Sequence edits in a minibinder directed at the kinase RsbW

The target is the bacterial serine/threonine-protein kinase RsbW: MSGSAVSEHRLDFASPPDDVSAVHDFLAGVWGTEPTVGPEDRMAFELALIELASNVVEHAGGGARVACSLDLAVTGDGLEARLTDDGRPTSVDPSAAALPDASAESGRGLALVGMVVDELRYERDGDRNRWTVRRGRAADGAAH

The starting design is a minibinder of 67 residues: MRKKLLMVLPIETFIEFIREMREGGKLKDARVLFKTEYYTLIEFKYGDNEYIAVLYRDYVLIFELEQ

The two are predicted to dock like this:
């Protein structure tokens, strides 16, 4: 295996009965196979994925079952993931995501995702939602 | 926009840090921005800078806010 080899990982889950902890367990497995991903990048990317998965479960499902797939790619340049679900479309524009008032949860979570990733994109593809996030790895590891 | 992640700390270490800053009078304007089932965001000032602490599981991620 080269030191910068691409690896690809996939999780399929559904809520119910799964919850967001399935994403946590999946990522623990990924990090075990990709020791070159540093702890800061692991935690930051995990936080983004946990938030996106939580948003999908809460907003796309509406009390009905939502099926999701999470595809994650690890490269020498960074991390990329795609979360695809069969729930209802989102009403929030991720490119203009801003914190709504205190009673609206989806915009605040998207702002957090934007804090920890380089790119956040949403698209509706037929009857599926697709969220894409990308985080470049720390360039030199120096603390700021 | 992606923020600079300064550090990831165990929660116990963060609690000790906050206690020390509060006792030293260096902690200003700490407040919870929002909280979900999975994490809590806290904004605080230390010195002349603003920070976000994200409490997630047994860890805290500390980000420096630009501007």
């Amino acid at each position: 295996m080269s030191g910068s080899a691409v690896s690809e990982h996939r999780l399929d889950f559904a809520s119910p009965p799964d919850d967001v902890s399935a994403v946590h367990d999946f990522l623990a497995g990924v990090w075990g196979t990709e020791p070159t991903v540093g702890p800061e990048d692991r935690m930051a990317f995990e936080l983004a994925l946990i938030e996106l998965a939580s948003n999908v479960v809460e907003h796309a499902g509406g009390g009905a079952r939502v099926a999701c797939s999470l595809d994650l790619a690890v490269t020498g340049d960074g991390l990329e993931a795609r979360l695809t679900d069969d729930g209802r479309p989102t009403s929030v524009d991720p490119s203009a995501a801003a914190l709504p008032d205190a009673s609206a949860e989806s915009g605040r979570g998207l702002a957090l995702v934007g804090m920890v990733v380089d790119e956040l994109r949403y698209e509706r593809d037929g009857d599926r939602n697709r969220w894409t996030v990308r985080r470049g790895r720390a360039a030199d590891g120096a603390a700021h | 926009m992606r923020k600079k992640l300064l550090m990831v700390l165990p929660i116990e270490t963060f609690i000790e840090f906050i206690r020390e800053m509060r006792e030293g009078g260096k902690l200003k304007d700490a407040r919870v921005l929002f909280k979900t089932e999975y994490y809590t965001l806290i904004e605080f000032k230390y010195g002349d800078n603003e920070y976000i602490a994200v409490l997630y599981r047994d860890y805290v991620l500390i980000f420096e806010l630009e501007q």

The site on RsbW is mostly helical. Its nonpolar side chains, including Met43, Leu47, Ile50, Leu112, Met115 and Val116, lie among the polar or charged His24, Glu40, Glu46, Glu51 and Arg108. The binder meets this surface with its strands and adjoining loops. All structures and effects on binding described here come from computational prediction, and none from experiment.

Each mutant is made from, and compared with, the parent sequence, meaning the best design up to that point. Edited positions always belong to the binder.

(1) Changing methionine 1 to leucine, leucine 33 to valine and phenylalanine 34 to tyrosine is predicted to impair binding. Position 1 still only grazes the target, Val33 gains contact with target Pro100, and Tyr34 lies against target Arg108 as the phenylalanine does. Elsewhere, binder Leu41 and Tyr59 lose their respective contacts with target Leu112 and Met43. These nonpolar losses may outweigh the gain, but cannot be traced to one edit. The starting design remains the parent sequence.

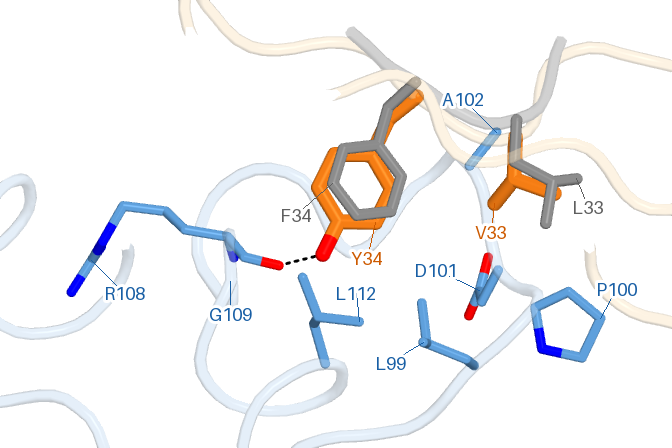
Phenylalanine 34 to tyrosine and leucine 33 to valine, with old side chains in gray, new ones in orange, and target residues including Pro100 and Arg108 in blue. In every panel, a dashed line is a polar contact in that particular model; the discussion ignores those that don't recur across predictions.

(2) The mutant carrying tyrosine 39 to tryptophan and leucine 41 to isoleucine is also predicted to impair binding. Binder Tyr39 rests against target Leu47, Glu51 and Leu112 and forms a hydrogen bond with Glu51. Tryptophan keeps the same neighbors but loses that bond, while Ile41 preserves the contact with target Leu112. The missing tyrosine hydroxyl is a plausible cause, although the altered branching at position 41 may contribute.

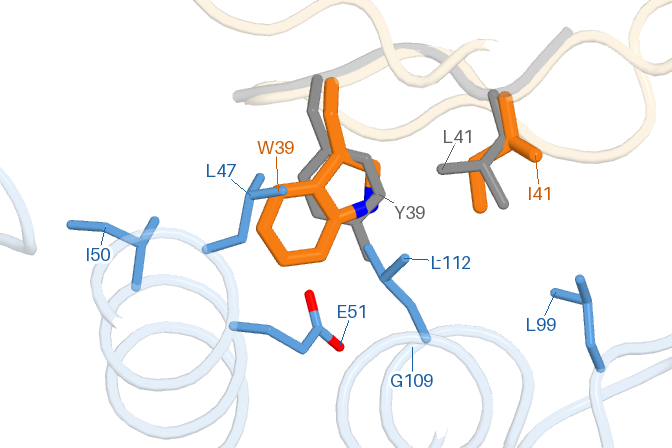
Tyrosine 39 to tryptophan and leucine 41 to isoleucine, beside target Leu47, Glu51 and Leu112.

(3) Together, methionine 1 to phenylalanine, arginine 57 to valine and leucine 61 to isoleucine are predicted to impair binding severely. Binder Arg57 reaches from a loop to lie against target His24 and hydrogen-bond with it, and the short, nonpolar valine does neither. Phe1 stays marginal, and Ile61 adds target Leu47 to the existing contact with Met43. The loss at His24 is the most visible explanation, though it is not tested alone.

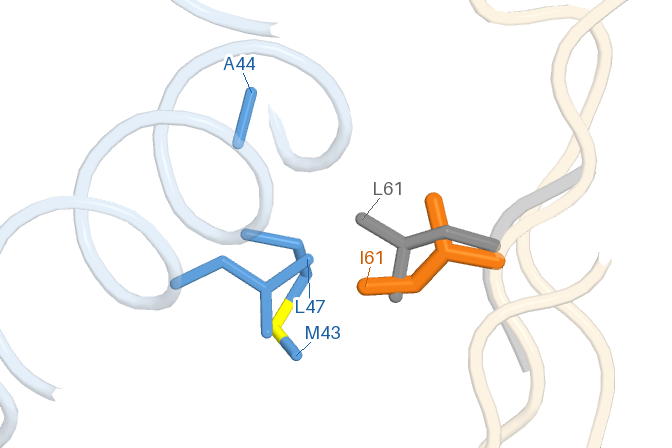
Leucine 61 to isoleucine, with target Met43, Ala44 and Leu47.

(4) Editing lysine 3 to alanine, leucine 5 to valine and tyrosine 59 to lysine is predicted to improve binding. These strand positions keep their respective target partners, Met115, Glu40 and Met43, and the hydrogen bond from position 3 to Met115 survives because it joins backbone atoms. Binder Leu61 gains contact with target Ala44, and binder Phe63 with target Leu112. Meanwhile, binder Arg2 loses a backbone hydrogen bond to target Gly114, and binder Ile52 parts from Met115. Less bulky side chains may let the sheet settle differently against the helices. All three edits enter the parent sequence.

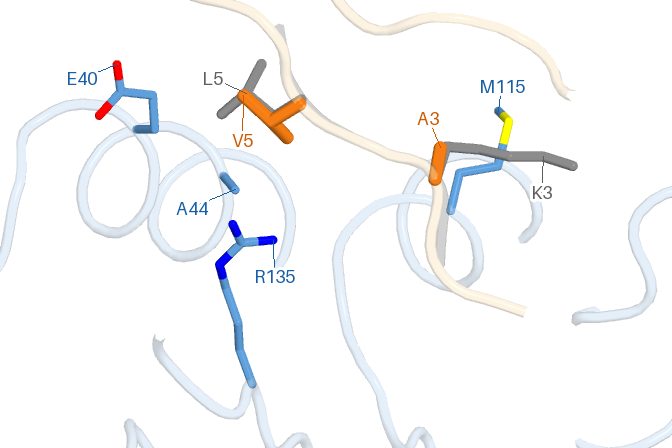
Leucine 5 to valine and lysine 3 to alanine, near target Glu40, Ala44, Met115 and Arg135.

(5) With tyrosine 38 to asparagine and isoleucine 52 to valine, binding is predicted to improve. The loop residue Tyr38 touches target Val20, Ile50 and Ser54, whereas the smaller asparagine touches only Ile50. Position 52 has no stable target contact before or after the edit. The contacts therefore do not explain the gain. Both edits are carried forward.

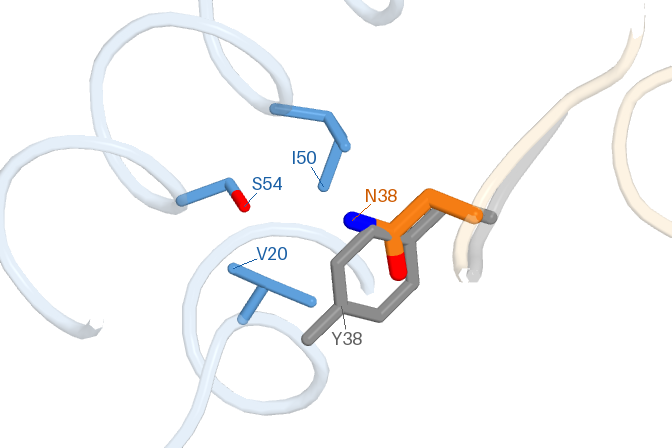
Tyrosine 38 to asparagine, with target Val20, Ile50 and Ser54.

(6) Methionine 7 to alanine is predicted to leave binding essentially unchanged. The methionine, in the first strand, only brushes target Glu40, and alanine makes no lasting contact, so there appears to be little to lose. The edit is not retained.

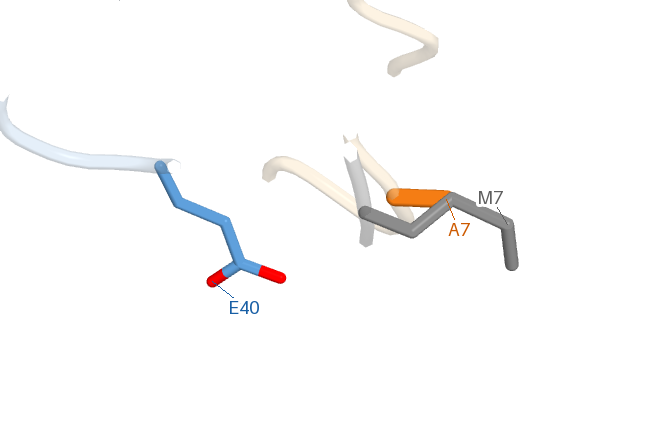
Methionine 7 to alanine, near target Glu40.

(7) Changing arginine 22 to isoleucine has no appreciable effect on predicted binding. This position lies in the binder's helix, and neither side chain engages the target, which probably explains why removing the charge matters so little. The parent sequence keeps arginine.

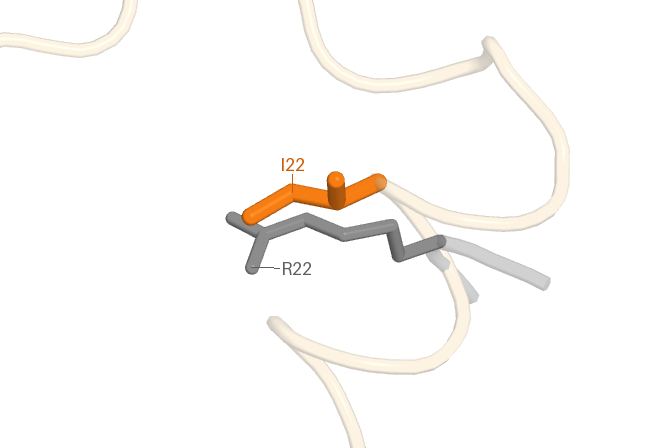
Arginine 22 to isoleucine, with no target residue close enough to be drawn.

(8) The pair of leucine 41 to methionine and arginine 57 to glutamine is predicted to impair binding. Met41 keeps the contact with target Leu112 and extends to Met115. Gln57 still lies against target His24 but lacks the hydrogen bond that arginine makes. As in mutant 3, an added nonpolar contact accompanies a diminished interaction with His24, suggesting that the latter matters more.

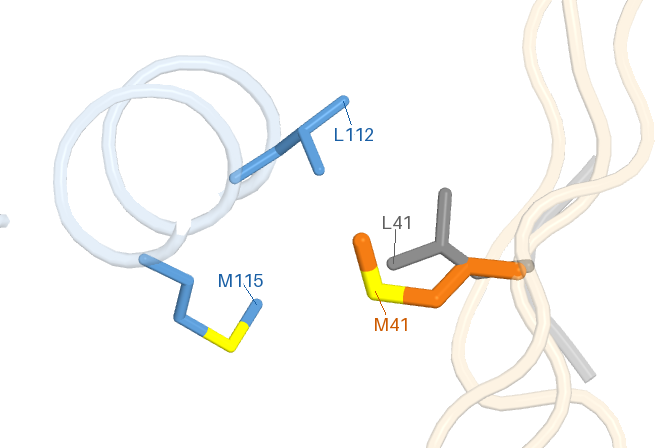
Leucine 41 to methionine, with target Leu112 and Met115.

(9) Combining phenylalanine 34 to tyrosine, phenylalanine 44 to tyrosine and arginine 57 to glutamine is predicted to impair binding greatly. Tyr34 contacts target Arg108 and Gly109, while Gln57 loses the hydrogen bond and most of the contact with target His24. Binder Arg2, Leu61 and Phe63 also separate from target Val116, Leu47 and Leu112, respectively. Position 44 stays off the interface, so any effect of its new hydroxyl is presumably indirect. The damage may be spread over several positions.

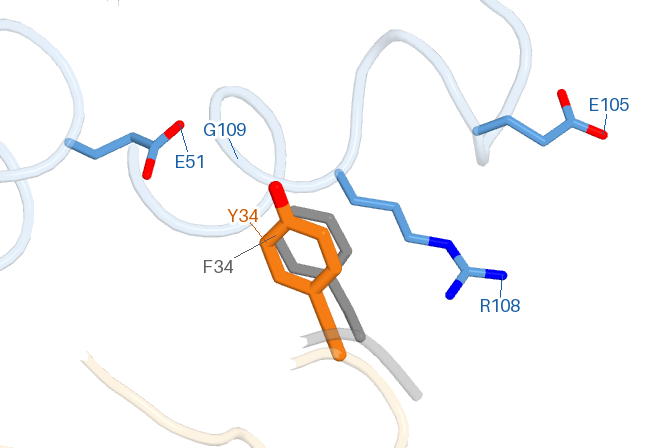
Phenylalanine 34 to tyrosine, among target Glu51, Glu105, Arg108 and Gly109.

(10) For methionine 1 to leucine, phenylalanine 34 to tyrosine and arginine 57 to glutamine, the prediction is again of greatly impaired binding. Leu1 settles against target Met115, and Tyr34 forms a hydrogen bond to the backbone of target Arg108. However, Gln57 scarcely reaches target His24, and binder Arg2 loses contact with target Val116, Val117 and Asp118. The edits shared with mutant 9 are the likeliest causes, and the new hydrogen bond does not rescue the combination.

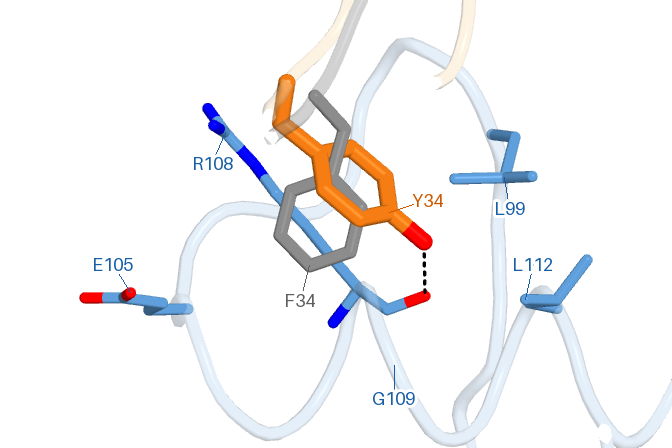
Phenylalanine 34 to tyrosine, with target residues including Arg108, Gly109 and Leu112.

(11) Leucine 6 to isoleucine leaves predicted binding about the same. A glancing contact with target Glu40 disappears, as it does for the neighboring position in mutant 6, and again seems dispensable. The parent sequence is unchanged.

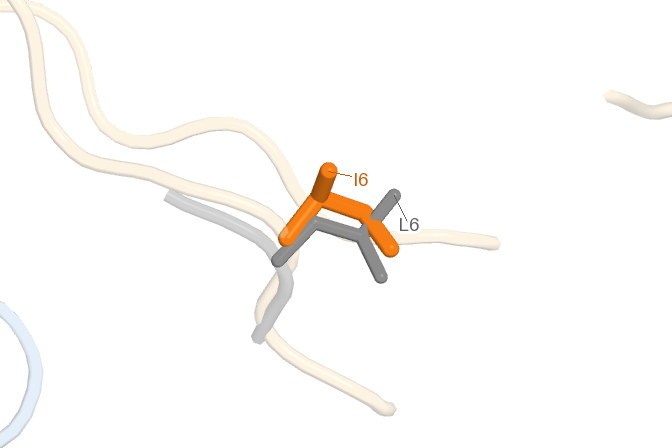
Leucine 6 to isoleucine, with no target residue near enough to appear.

(12) On its own, phenylalanine 63 to leucine is predicted to improve binding. In the last strand, leucine keeps the contacts with target Met115 and Val116 but gives up Leu112. Binder Met1 gains contact with Met115, while binder Arg2 loses target Val116, Val117 and Asp118. A smaller aliphatic side chain may fit this nonpolar patch more easily than a rigid ring. The same Arg2 losses occur in mutant 10, so they are unlikely to explain that result by themselves. Leu63 joins the parent sequence.

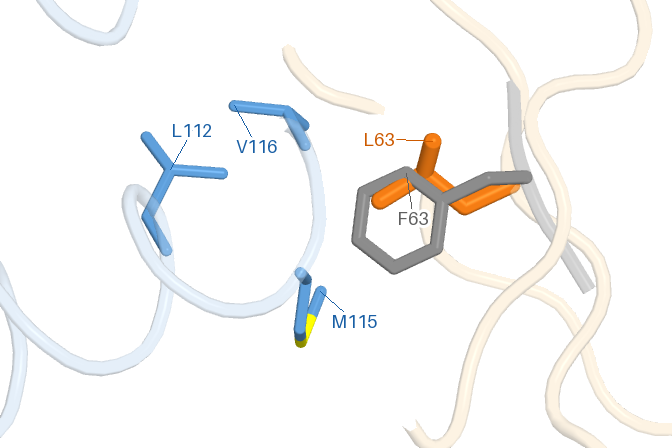
Phenylalanine 63 to leucine, beside target Leu112, Met115 and Val116.

(13) A mutant with methionine 1 to tyrosine, valine 8 to histidine and arginine 57 to glutamine is predicted to impair binding. Tyr1 stays against target Met115. Val8 contacts target Glu40 and Met43, whereas histidine exchanges Met43 for Pro39 and hydrogen-bonds with Glu40. Gln57 here keeps a hydrogen bond to target His24 but no longer lies against it, and binder Phe34 gains target Glu105. The new polar interactions, which must compete with water, may not repay the lost packing at Met43 and His24.

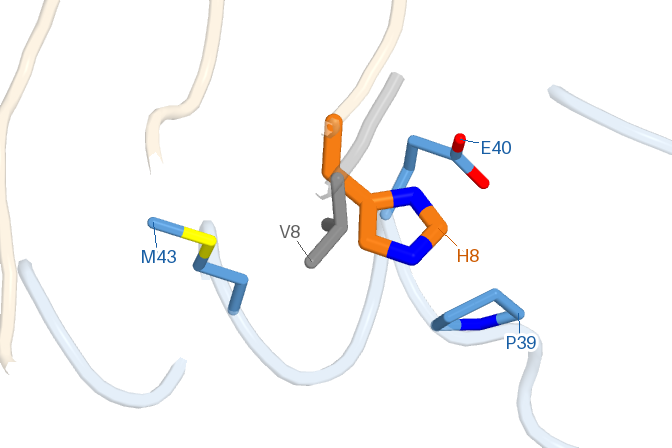
Valine 8 to histidine, with target Pro39, Glu40 and Met43.

(14) Changing tyrosine 56 to leucine, arginine 57 to glutamate and leucine 61 to glutamine is predicted to impair binding severely. The mutant cannot be placed reliably on the target, so its contacts are unknown. In the parent sequence, Tyr56 touches target Met43, Glu46, Leu47 and Ile50 and hydrogen-bonds with Glu46, Arg57 engages target His24, and Leu61 covers target Met43, Ala44 and Leu47. Removing the ring, reversing the charge and making a nonpolar position polar plausibly undermine the center of the interface together.

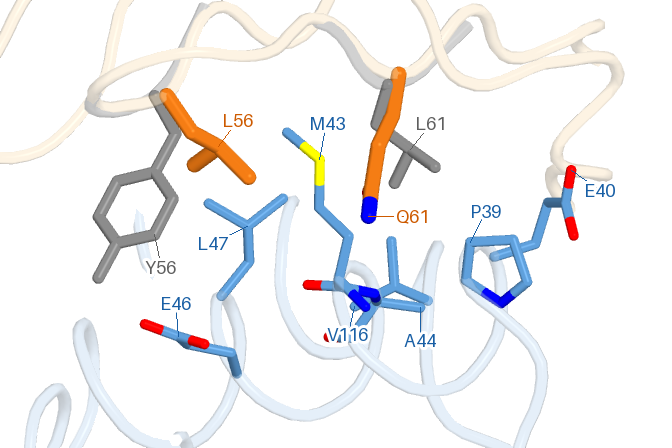
Tyrosine 56 to leucine and leucine 61 to glutamine, with the mutant laid onto the pose of the parent sequence near target Met43, Ala44, Glu46 and Leu47.

(15) Alanine 53 to glycine is predicted to have little effect on binding. Neither residue makes a persistent target contact from this position in the fourth strand. Glycine often destabilizes strands, but no such cost is evident in this comparison. The edit is not carried forward.

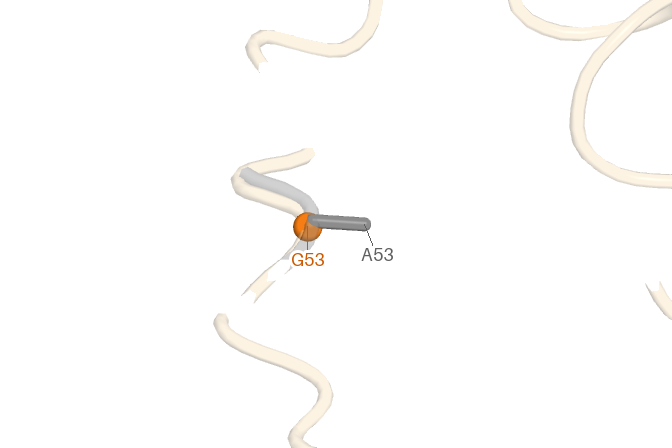
Alanine 53 to glycine, with no target residue within drawing distance.

(16) With phenylalanine 34 to leucine and valine 54 to alanine, predicted binding stays roughly level. Leu34 keeps target Arg108 but loses Gly109. Val54 sits against target Leu47 and Leu112, whereas alanine only skims Met43 and Leu47, and binder Met1 loses target Met115. These contacts appear expendable, unless the two edits offset each other. The parent sequence stands.

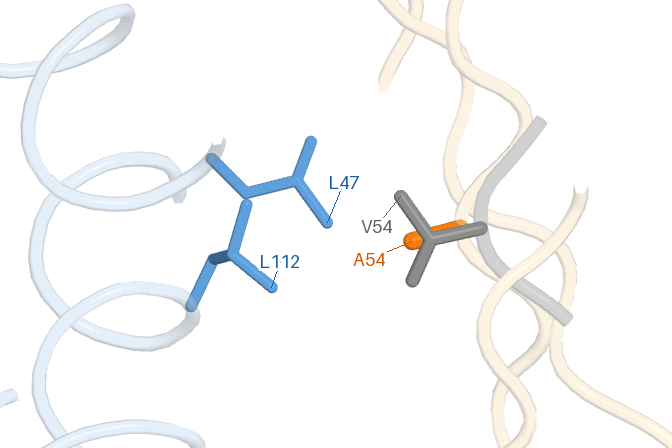
Valine 54 to alanine, with target Leu47 and Leu112.

(17) Pairing phenylalanine 34 to tyrosine with tyrosine 56 to leucine is predicted to impair binding. Tyr34 again hydrogen-bonds to the backbone of target Arg108. Leu56 touches target His24 and Leu47 but gives up Met43, Ile50 and Glu46, including the hydrogen bond, and binder Leu61 loses Leu47. Leucine lacks both the reach and the hydroxyl of tyrosine, which could explain the result. Tyr34 may share the blame, since every mutant containing it fares worse.

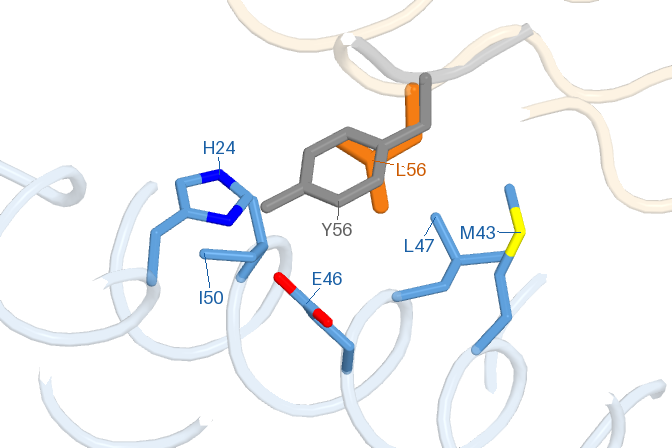
Tyrosine 56 to leucine, among target His24, Met43, Glu46, Leu47 and Ile50.

(18) Lysine 59 to arginine together with leucine 61 to methionine is predicted to impair binding. Both positions keep their target partners: Met43 for position 59, and Met43, Ala44 and Leu47 for position 61. The losses occur elsewhere, as binder Val54 leaves target Leu112 and binder Leu63 leaves target Met115. The longer side chains may shift the sheet enough to loosen this neighboring packing. Neither edit is kept.

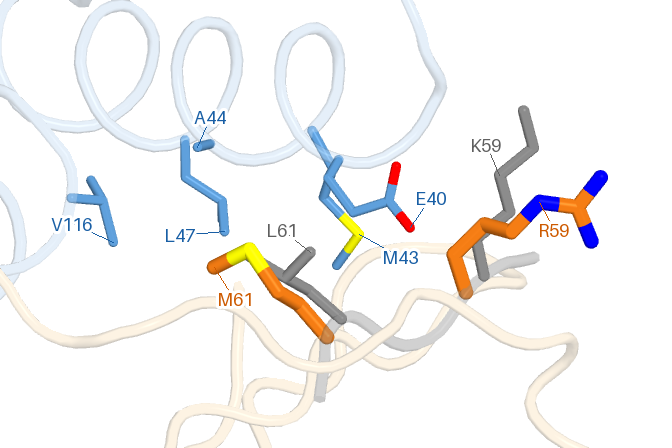
Leucine 61 to methionine and lysine 59 to arginine, near target Glu40, Met43, Ala44 and Leu47.

The best design overall is mutant 12: MRAKVLMVLPIETFIEFIREMREGGKLKDARVLFKTENYTLIEFKYGDNEYVAVLYRDKVLILELEQ

It carries lysine 3 to alanine, leucine 5 to valine, tyrosine 38 to asparagine, isoleucine 52 to valine, tyrosine 59 to lysine and phenylalanine 63 to leucine. Together these edits are predicted to improve binding greatly over the starting design, and the interface is modelled with confidence.

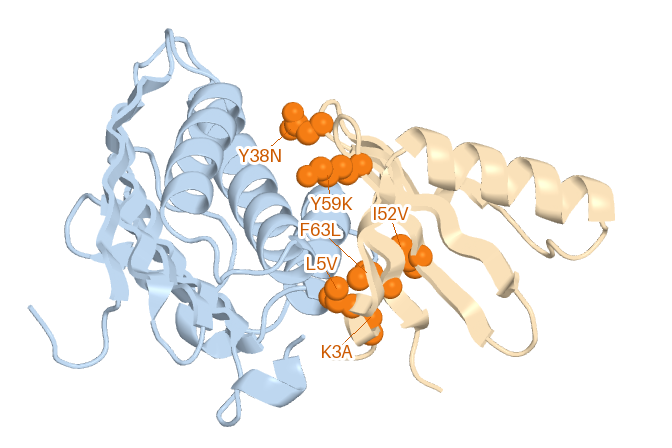
The whole final complex, with the target in pale blue, the binder in pale orange and the side chains that differ from the start as orange spheres.

Against RsbW, the predictions favor a sheet that covers the nonpolar helical surface and hydrogen-bonds to the polar residues around it. Binder Tyr39 and Tyr56 do both, lying against target Leu47 and its neighbors while bonding to Glu51 and Glu46, respectively. Binder Arg57 supplies both packing and a hydrogen bond at target His24. Every mutant that replaces one of these three fares worse, although each also carries other edits.

Around them, the predictions favor medium-sized aliphatic side chains: binder Leu41 at target Leu112, Leu61 at target Met43, Ala44 and Leu47, Val8 at target Glu40 and Met43, and Leu63 at target Met115 and Val116. Only the preference for leucine over phenylalanine at position 63 is shown in isolation. Reduced bulk is favored jointly at binder positions 3, 5 and 59, and jointly at 38 and 52, while the edits tried at 6, 7, 22 and 53 make little difference.

On the evidence of combined edits, the predictions disfavor tyrosine at binder position 34, histidine at 8, arginine at 59, and the tested replacements for Leu41 and Leu61. They also argue against accepting a new contact or hydrogen bond at the expense of the existing interactions with target His24, Glu46 and Glu51.